# Minibinder edits against electron transfer flavoprotein regulatory factor 1 homolog

The target was electron transfer flavoprotein regulatory factor 1 homolog, from Eumetazoa.

Target sequence: MSQLRSKVISLYKHLQYLGREYPGLNGPQKFRKQIHDAFMNHKDEQDPKKIVALLAQGRYLAKEVEALYSLKKYRSVKQRYSYND

Starting binder sequence: MSKKEKKKKLKKDRKEFLKFMDKNIFPVLGGVSKEELKEGKKEFKKILKRYKNPNDFPDAFVEFYRRFRRKREREGKPLKSFFFERNLDSIL

All structures and effects came from comparing computed models, and none was measured.

## N53K and F82L

The first variant carried N53K and F82L, and its predicted binding was stronger than that of the starting design. Binder position 53 had no lasting target contact with either side chain, and Leu82 only grazed target Glu64, as Phe82 had. Elsewhere, binder Pro54 settled against target Lys78 and binder Phe84 against target Glu64, so these loop edits may have acted indirectly. Both were carried forward.

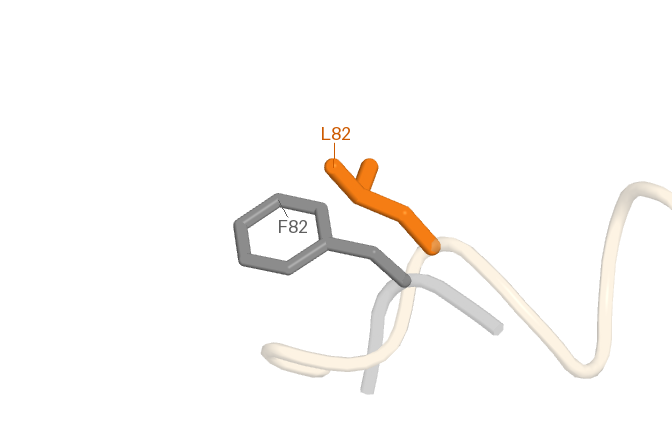
F82L, with no target residue near enough to draw; close-ups show old side chains in gray, new ones in orange and target residues in blue. Here and below, any dashes link polar atoms that lie close in one sampled model; only those that persist from model to model count as bonds in the text.

## F20W, I25F, L29M and L82M

F20W, I25F, L29M and L82M brought a large predicted loss in complex formation and were discarded. In the binder's first helix, Phe20 had rested on target Ser70, Leu71 and Tyr74, and Ile25 on target Ala67. The variant could not be placed reliably on the target. Larger rings may have crowded this face, but there were no trustworthy contacts to confirm it.

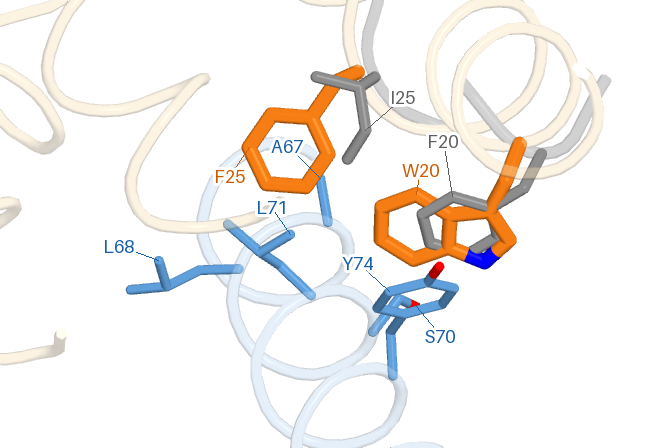
F20W and I25F with target Ala67, Leu68, Ser70, Leu71 and Tyr74.

## P54W, N55H, F57L and L92Y

With P54W, N55H, F57L and L92Y, predicted binding dropped, and none was kept. Binder Asn55, in the third helix, had made a backbone hydrogen bond to target Arg75 and lain against Lys78 and Gln79; His55 reached target Ser82 instead. Binder Leu57 also lost the contact Phe57 had with target Tyr74. New packing by binder Trp54 on target Tyr81 and binder Tyr92 on target Arg75 apparently did not compensate.

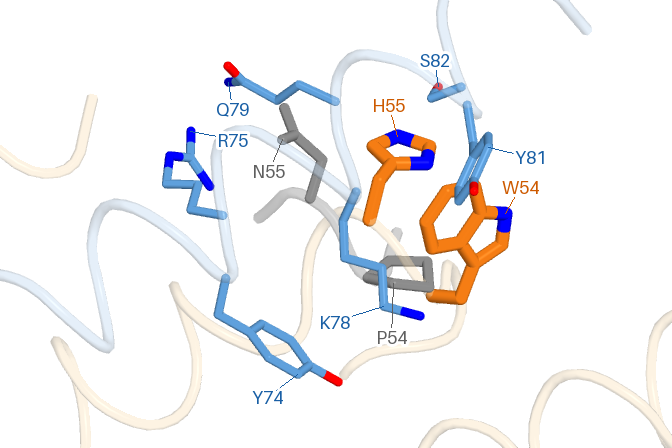
N55H and P54W with target Arg75, Lys78, Gln79, Tyr81 and Ser82.

## F17I

The F17I variant was predicted to be a far weaker binder than the best design so far. Binder Phe17, in the first helix, had covered target Leu71 and Tyr74, and with isoleucine no dependable binding arrangement emerged. A shorter, branched side chain probably could not replace the flat ring against this leucine and tyrosine. Phe17 stayed.

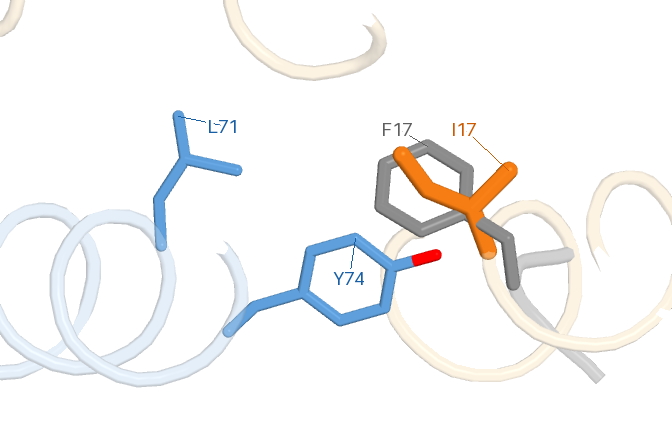
F17I with target Leu71 and Tyr74.

## V28Y and S81A

For the variant with V28Y and S81A, modelled binding was weaker than that of the best design so far. Binder Tyr28 kept valine's backbone hydrogen bond to target Tyr60 and its contact with Ala67, but leaned on target Lys63 in place of Glu64. Binder Ala81, lacking serine's hydroxyl, lost the hydrogen bond to that same glutamate. Either change could have been costly, and both were dropped.

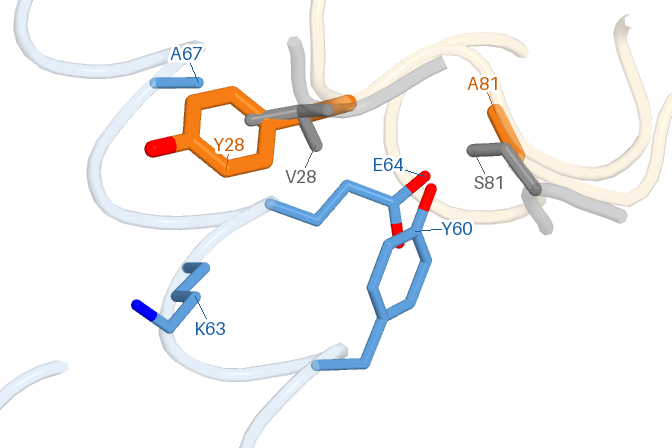
V28Y and S81A with target Tyr60, Lys63, Glu64 and Ala67.

## N55A

The predicted consequence of N55A for complex formation was a gain, and it was carried forward. Like asparagine, binder Ala55 made a backbone hydrogen bond to target Arg75 and sat against Lys78 and Gln79, while binder Phe57 slipped off target Tyr74. These contacts did not explain the gain. Alanine's preference for helices may have helped, as may having no amide to strip of water.

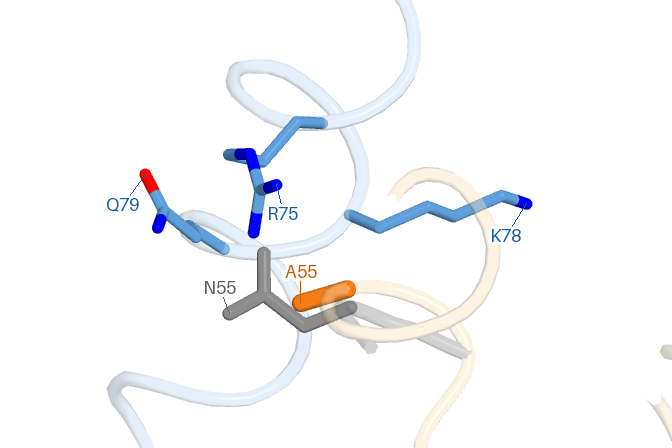
N55A with target Arg75, Lys78 and Gln79.

## A55D and F83E

Given A55D and F83E, computed binding fell sharply, and neither was retained. Binder Phe83 had reached from a loop to target Tyr22, Leu61, Glu64, Val65 and Leu68. Glu83 formed hydrogen bonds with target Tyr22 and, through backbone, Glu64, but gave up Val65 and Leu68. A carboxylate probably suited this largely nonpolar patch poorly, especially beside another glutamate. Binder Asp55 also lost alanine's backbone bond and close packing, so the cost could not be assigned to one edit.

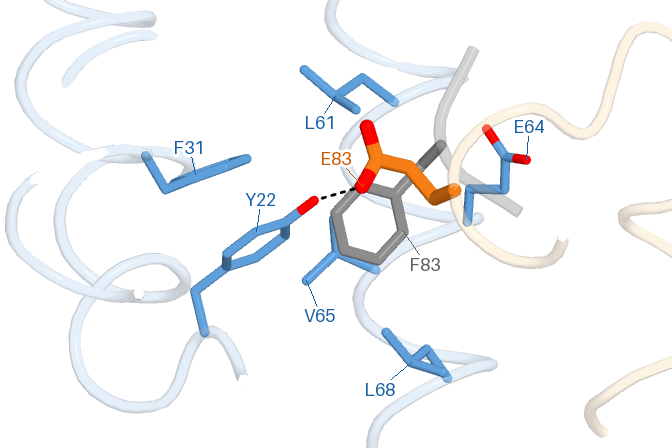
F83E with target Tyr22, Leu61, Glu64, Val65 and Leu68.

## E16R, F20Q, K80R and L92V

The E16R, F20Q, K80R and L92V variant was a much weaker predicted binder than the best design so far and was set aside. Binder Glu16 had formed a salt bridge with target Lys78, whereas Arg16 put like charges together. Polar Gln20 in the binder kept target Tyr74 but lost Ser70 and Leu71, and binder Val92 and Pro58 no longer lay against that leucine. Repulsion and poorer cover of target Leu71 plausibly both contributed.

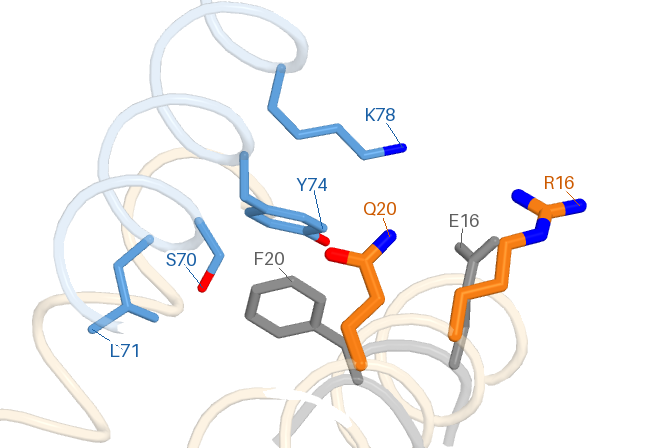
F20Q and E16R with target Ser70, Leu71, Tyr74 and Lys78.

## L29M, L88E, I91V and L92V

This variant combined L29M, L88E, I91V and L92V, and its predicted binding was weaker than that of the best design so far. Binder Glu88 lost leucine's contact with target Leu68. Binder Val91 still met that residue but no longer reached target Pro23 or Lys72, and binder Val92 left target Leu71. Shorter or charged side chains seemed to thin the hydrophobic surface at the binder's C-terminus. The edits were not kept.

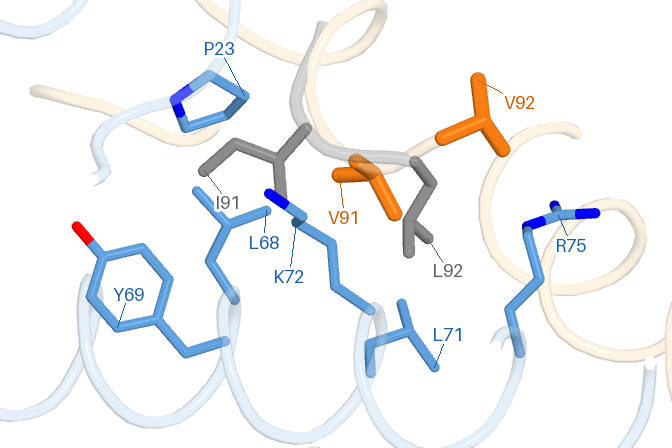
L92V and I91V with target Pro23, Leu68, Leu71, Lys72 and Arg75.

## F20M, I25V, F83I and N87H

F20M, I25V, F83I and N87H made no appreciable difference to predicted complex formation and were not adopted. Binder Met20 retained only target Ser70, and binder Ile83 kept phenylalanine's partners except target Leu68. Meanwhile, binder Val25 added target Leu71, and binder His87 lay against target Tyr22 while preserving the hydrogen bond to it. Gains and losses may have cancelled.

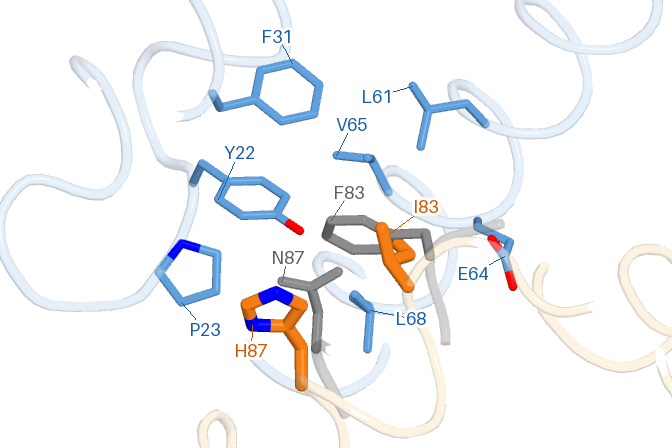
F83I and N87H with target Tyr22, Pro23, Leu61, Glu64, Val65 and Leu68.

## E16D and L82Q

With E16D and L82Q, modelled binding stayed about level, and the best design so far was unchanged. The binder's shorter Asp16 lost the salt bridge to target Lys78, and its Gln82 lost the backbone hydrogen bond to target Glu64. These links were either dispensable or offset by new packing elsewhere, including binder Asn24 on target Ser70 and binder Asn87 on target Leu68.

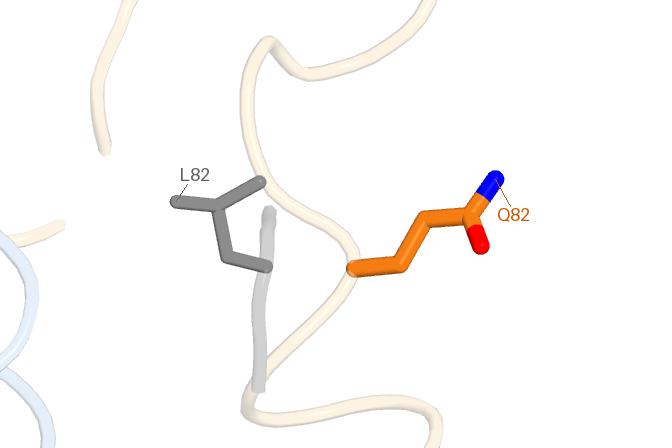
L82Q, with the old binder laid onto the new pose and no target residue near enough to draw.

## I25V, K52E, F83I and E85N

The I25V, K52E, F83I and E85N variant was a stronger predicted binder than the best design so far, and all its edits were carried forward. Binder Val25 met target Leu71 where isoleucine had met Ala67. Binder Ile83 left target Leu68 but kept Tyr22, Leu61, Glu64 and Val65 and added a backbone hydrogen bond to Glu64, while binder Leu92 took up the contact with target Leu68.

Binder positions 52 and 85 had no persistent target contact before or after. Since I25V and F83I had also appeared in a variant that came out level, the gain could be credited only to the combination.

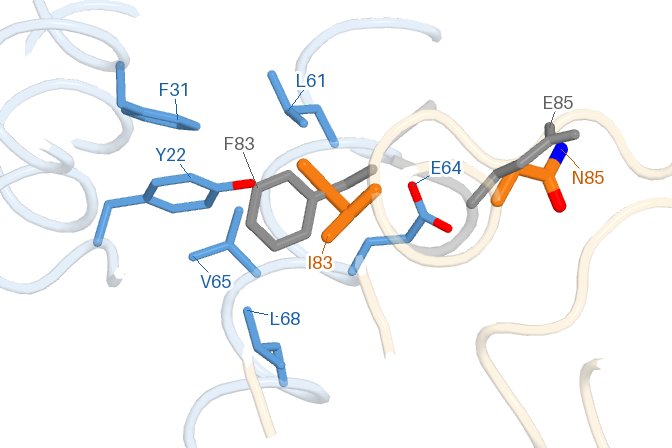
F83I and E85N with target Tyr22, Leu61, Glu64, Val65 and Leu68.

## D56N and F84R

For the D56N and F84R variant, expected binding was weaker than that of the best design so far, so both were dropped. Binder position 56 only brushed target Arg75 either way. Binder Phe84 had lightly touched target Glu64, Ala67 and Leu68; Arg84 held no contact, and neighbouring Ile83 came away from target Tyr22 and Leu61. The ring, in the binder's fourth helix, may have braced the adjoining loop.

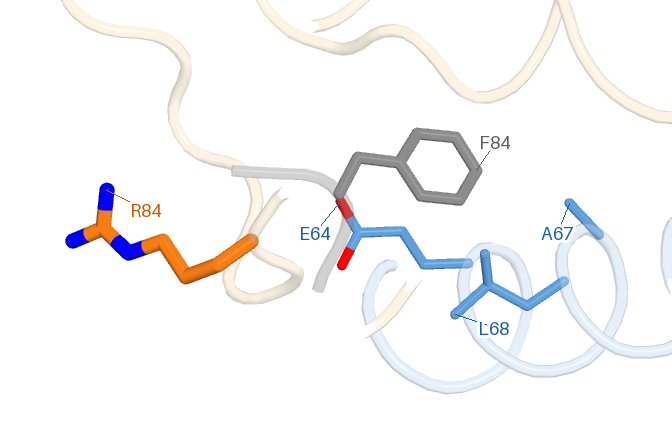
F84R with target Glu64, Ala67 and Leu68.

## V25I, A55D, L82F and D89L

V25I, A55D, L82F and D89L produced a predicted loss in complex formation and were left behind. Binder Ile25 added target Ala67, and binder Phe82 added target Gln57 and Tyr60. However, binder Asp55 lost alanine's packing against target Lys78, and binder Glu16 lost its salt bridge to that lysine. Despite the basic residues nearby, aspartate again formed no salt bridge, suggesting that opposite charge alone was not enough here.

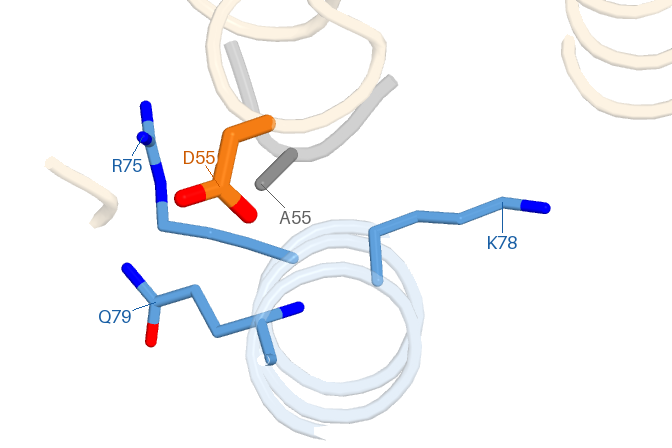
A55D with target Arg75, Lys78 and Gln79.

## A55S, D59A, F61L and L82I

Given A55S, D59A, F61L and L82I, predicted binding dropped steeply, and none was kept. Target Arg75 lost both its salt bridge with binder Asp59 and its backbone hydrogen bond with binder position 55. Binder Leu61 still met target Leu71, but binder Pro58 no longer did. Binder Ile82 preserved leucine's contacts, so a loosened third helix seemed the likelier cause.

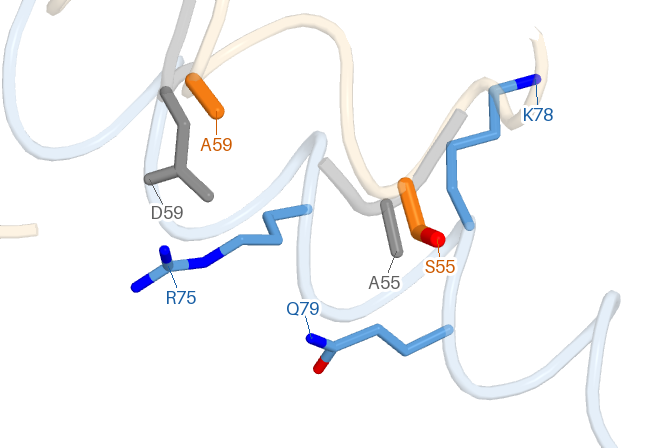
A55S and D59A with target Arg75, Lys78 and Gln79.

## F84H

The F84H variant was modelled as a weaker binder than the best design so far, and Phe84 stayed. Binder His84 lost phenylalanine's glancing contacts, and binder Asn24, Ile83 and Leu92 parted from target Ser70, Tyr22 and Lys72, respectively. This lone edit supported the inference that a nonpolar ring here helped position other binder residues, despite its slight contact with the target.

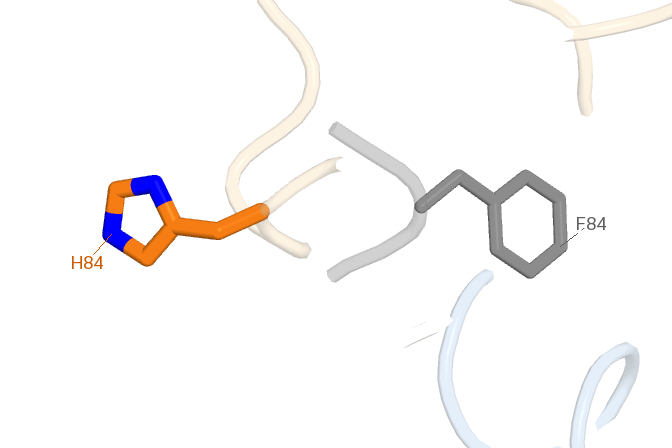
F84H, with the old binder laid onto the new pose and no target residue close enough to show.

## D59Q and S81Y

This variant carried D59Q and S81Y, and its computed binding was weaker than that of the best design so far. The binder's neutral Gln59 could not keep the salt bridge to target Arg75, and binder Ala55 lost its backbone bond there too. Binder Tyr81 traded serine's hydrogen bond to target Glu64 for packing against Tyr60 and Glu64. The added contacts apparently did not repay the lost ones, and both edits were discarded.

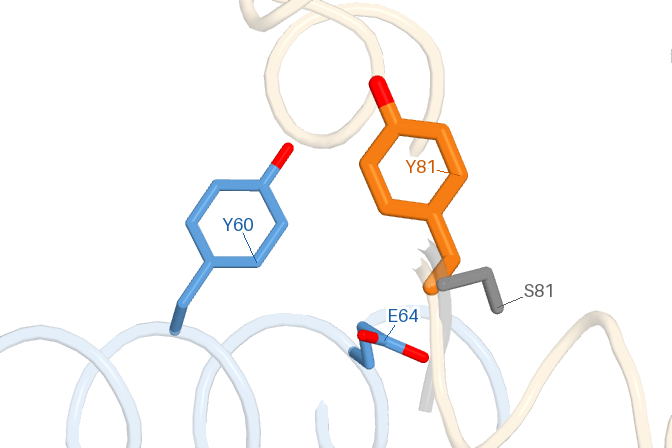
S81Y with target Tyr60 and Glu64.

## N24Q, V28D, F61V and I91Q

The predicted effect of N24Q, V28D, F61V and I91Q on complex formation was a large loss, and none was adopted. Binder Asp28 kept only target Lys63, losing the backbone bond to Tyr60 and the packing against Glu64 and Ala67. Binder Gln24 drew back from target Ser70, whereas binder Val61 and Gln91 kept their predecessors' partners. An acid near target Glu64 was a plausible cause, though it was not tested alone.

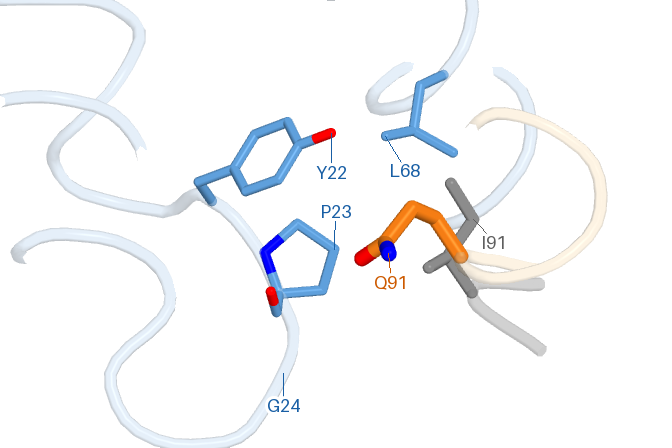
I91Q with target Tyr22, Pro23, Gly24 and Leu68.

## M1W, F20M, F57L and L92F

With M1W, F20M, F57L and L92F, predicted binding fell far, and the edits were not retained. Binder Met20 lost target Tyr74, although binder Leu57 moved against it. Binder Leu92 had nestled among target Leu68, Leu71 and Lys72, but Phe92 merely skimmed target Arg75. Because F20M had been tolerated in another combination, a poorly fitting ring at binder position 92 may have contributed.

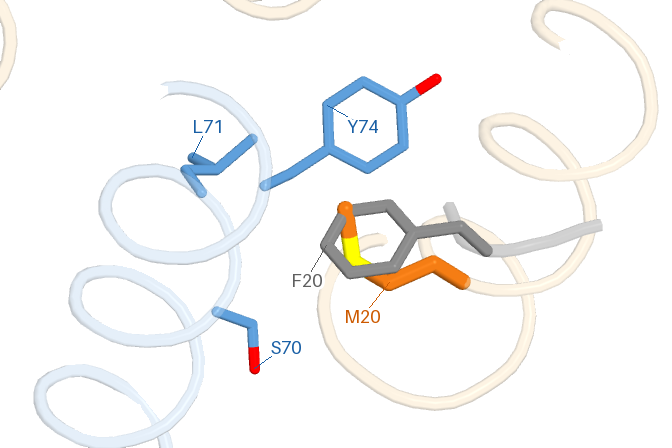
F20M with target Ser70, Leu71 and Tyr74.

## The resulting design

The best design overall carried I25V, K52E, N53K, N55A, F82L, F83I and E85N. It was predicted to bind far better than the starting design, and its interface was modelled with confidence.

Final binder sequence: MSKKEKKKKLKKDRKEFLKFMDKNVFPVLGGVSKEELKEGKKEFKKILKRYEKPADFPDAFVEFYRRFRRKREREGKPLKSLIFNRNLDSIL

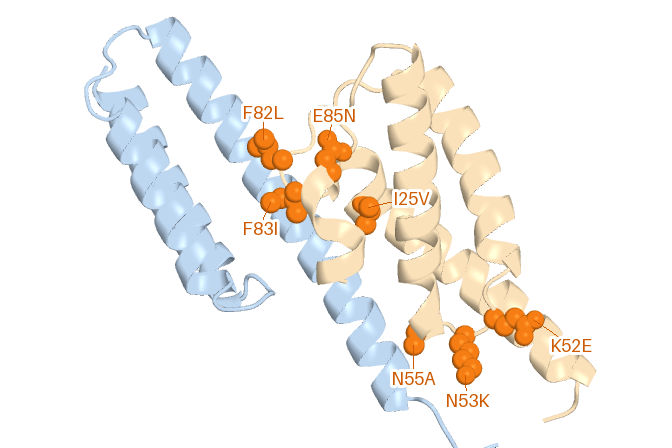
The whole final complex, with the target in pale blue, the binder in pale orange and side chains that differ from the start as orange spheres.

## What this target wanted from a binder

The predictions favored hydrophobic cover of the target helix around Leu68, Leu71 and Tyr74. The binder supplied it with aromatic Phe17, Phe20 and Phe61, compact Val25 and Pro58, and aliphatic Ile91 and Leu92. Binder Val28, Leu82 and Ile83 extended the nonpolar surface toward target Tyr60, Leu61 and Tyr22 and added backbone hydrogen bonds. Single edits gave the clearest evidence, favoring phenylalanine at binder positions 17 and 84 and a small alanine at 55.

Among polar contacts, the predictions favored an acid at binder position 59 facing target Arg75 and a serine at binder position 81 facing target Glu64, although both lessons came from combined edits. The salt bridge from binder Glu16 to target Lys78 appeared more expendable.

The changes to avoid, judging mostly from combined edits with weaker predicted binding, were acids at binder positions 28, 55, 83 and 88, a positive charge at 16, polar replacements at 20 or 84, bulkier rings at 20 and 25, and either valine or phenylalanine in place of Leu92.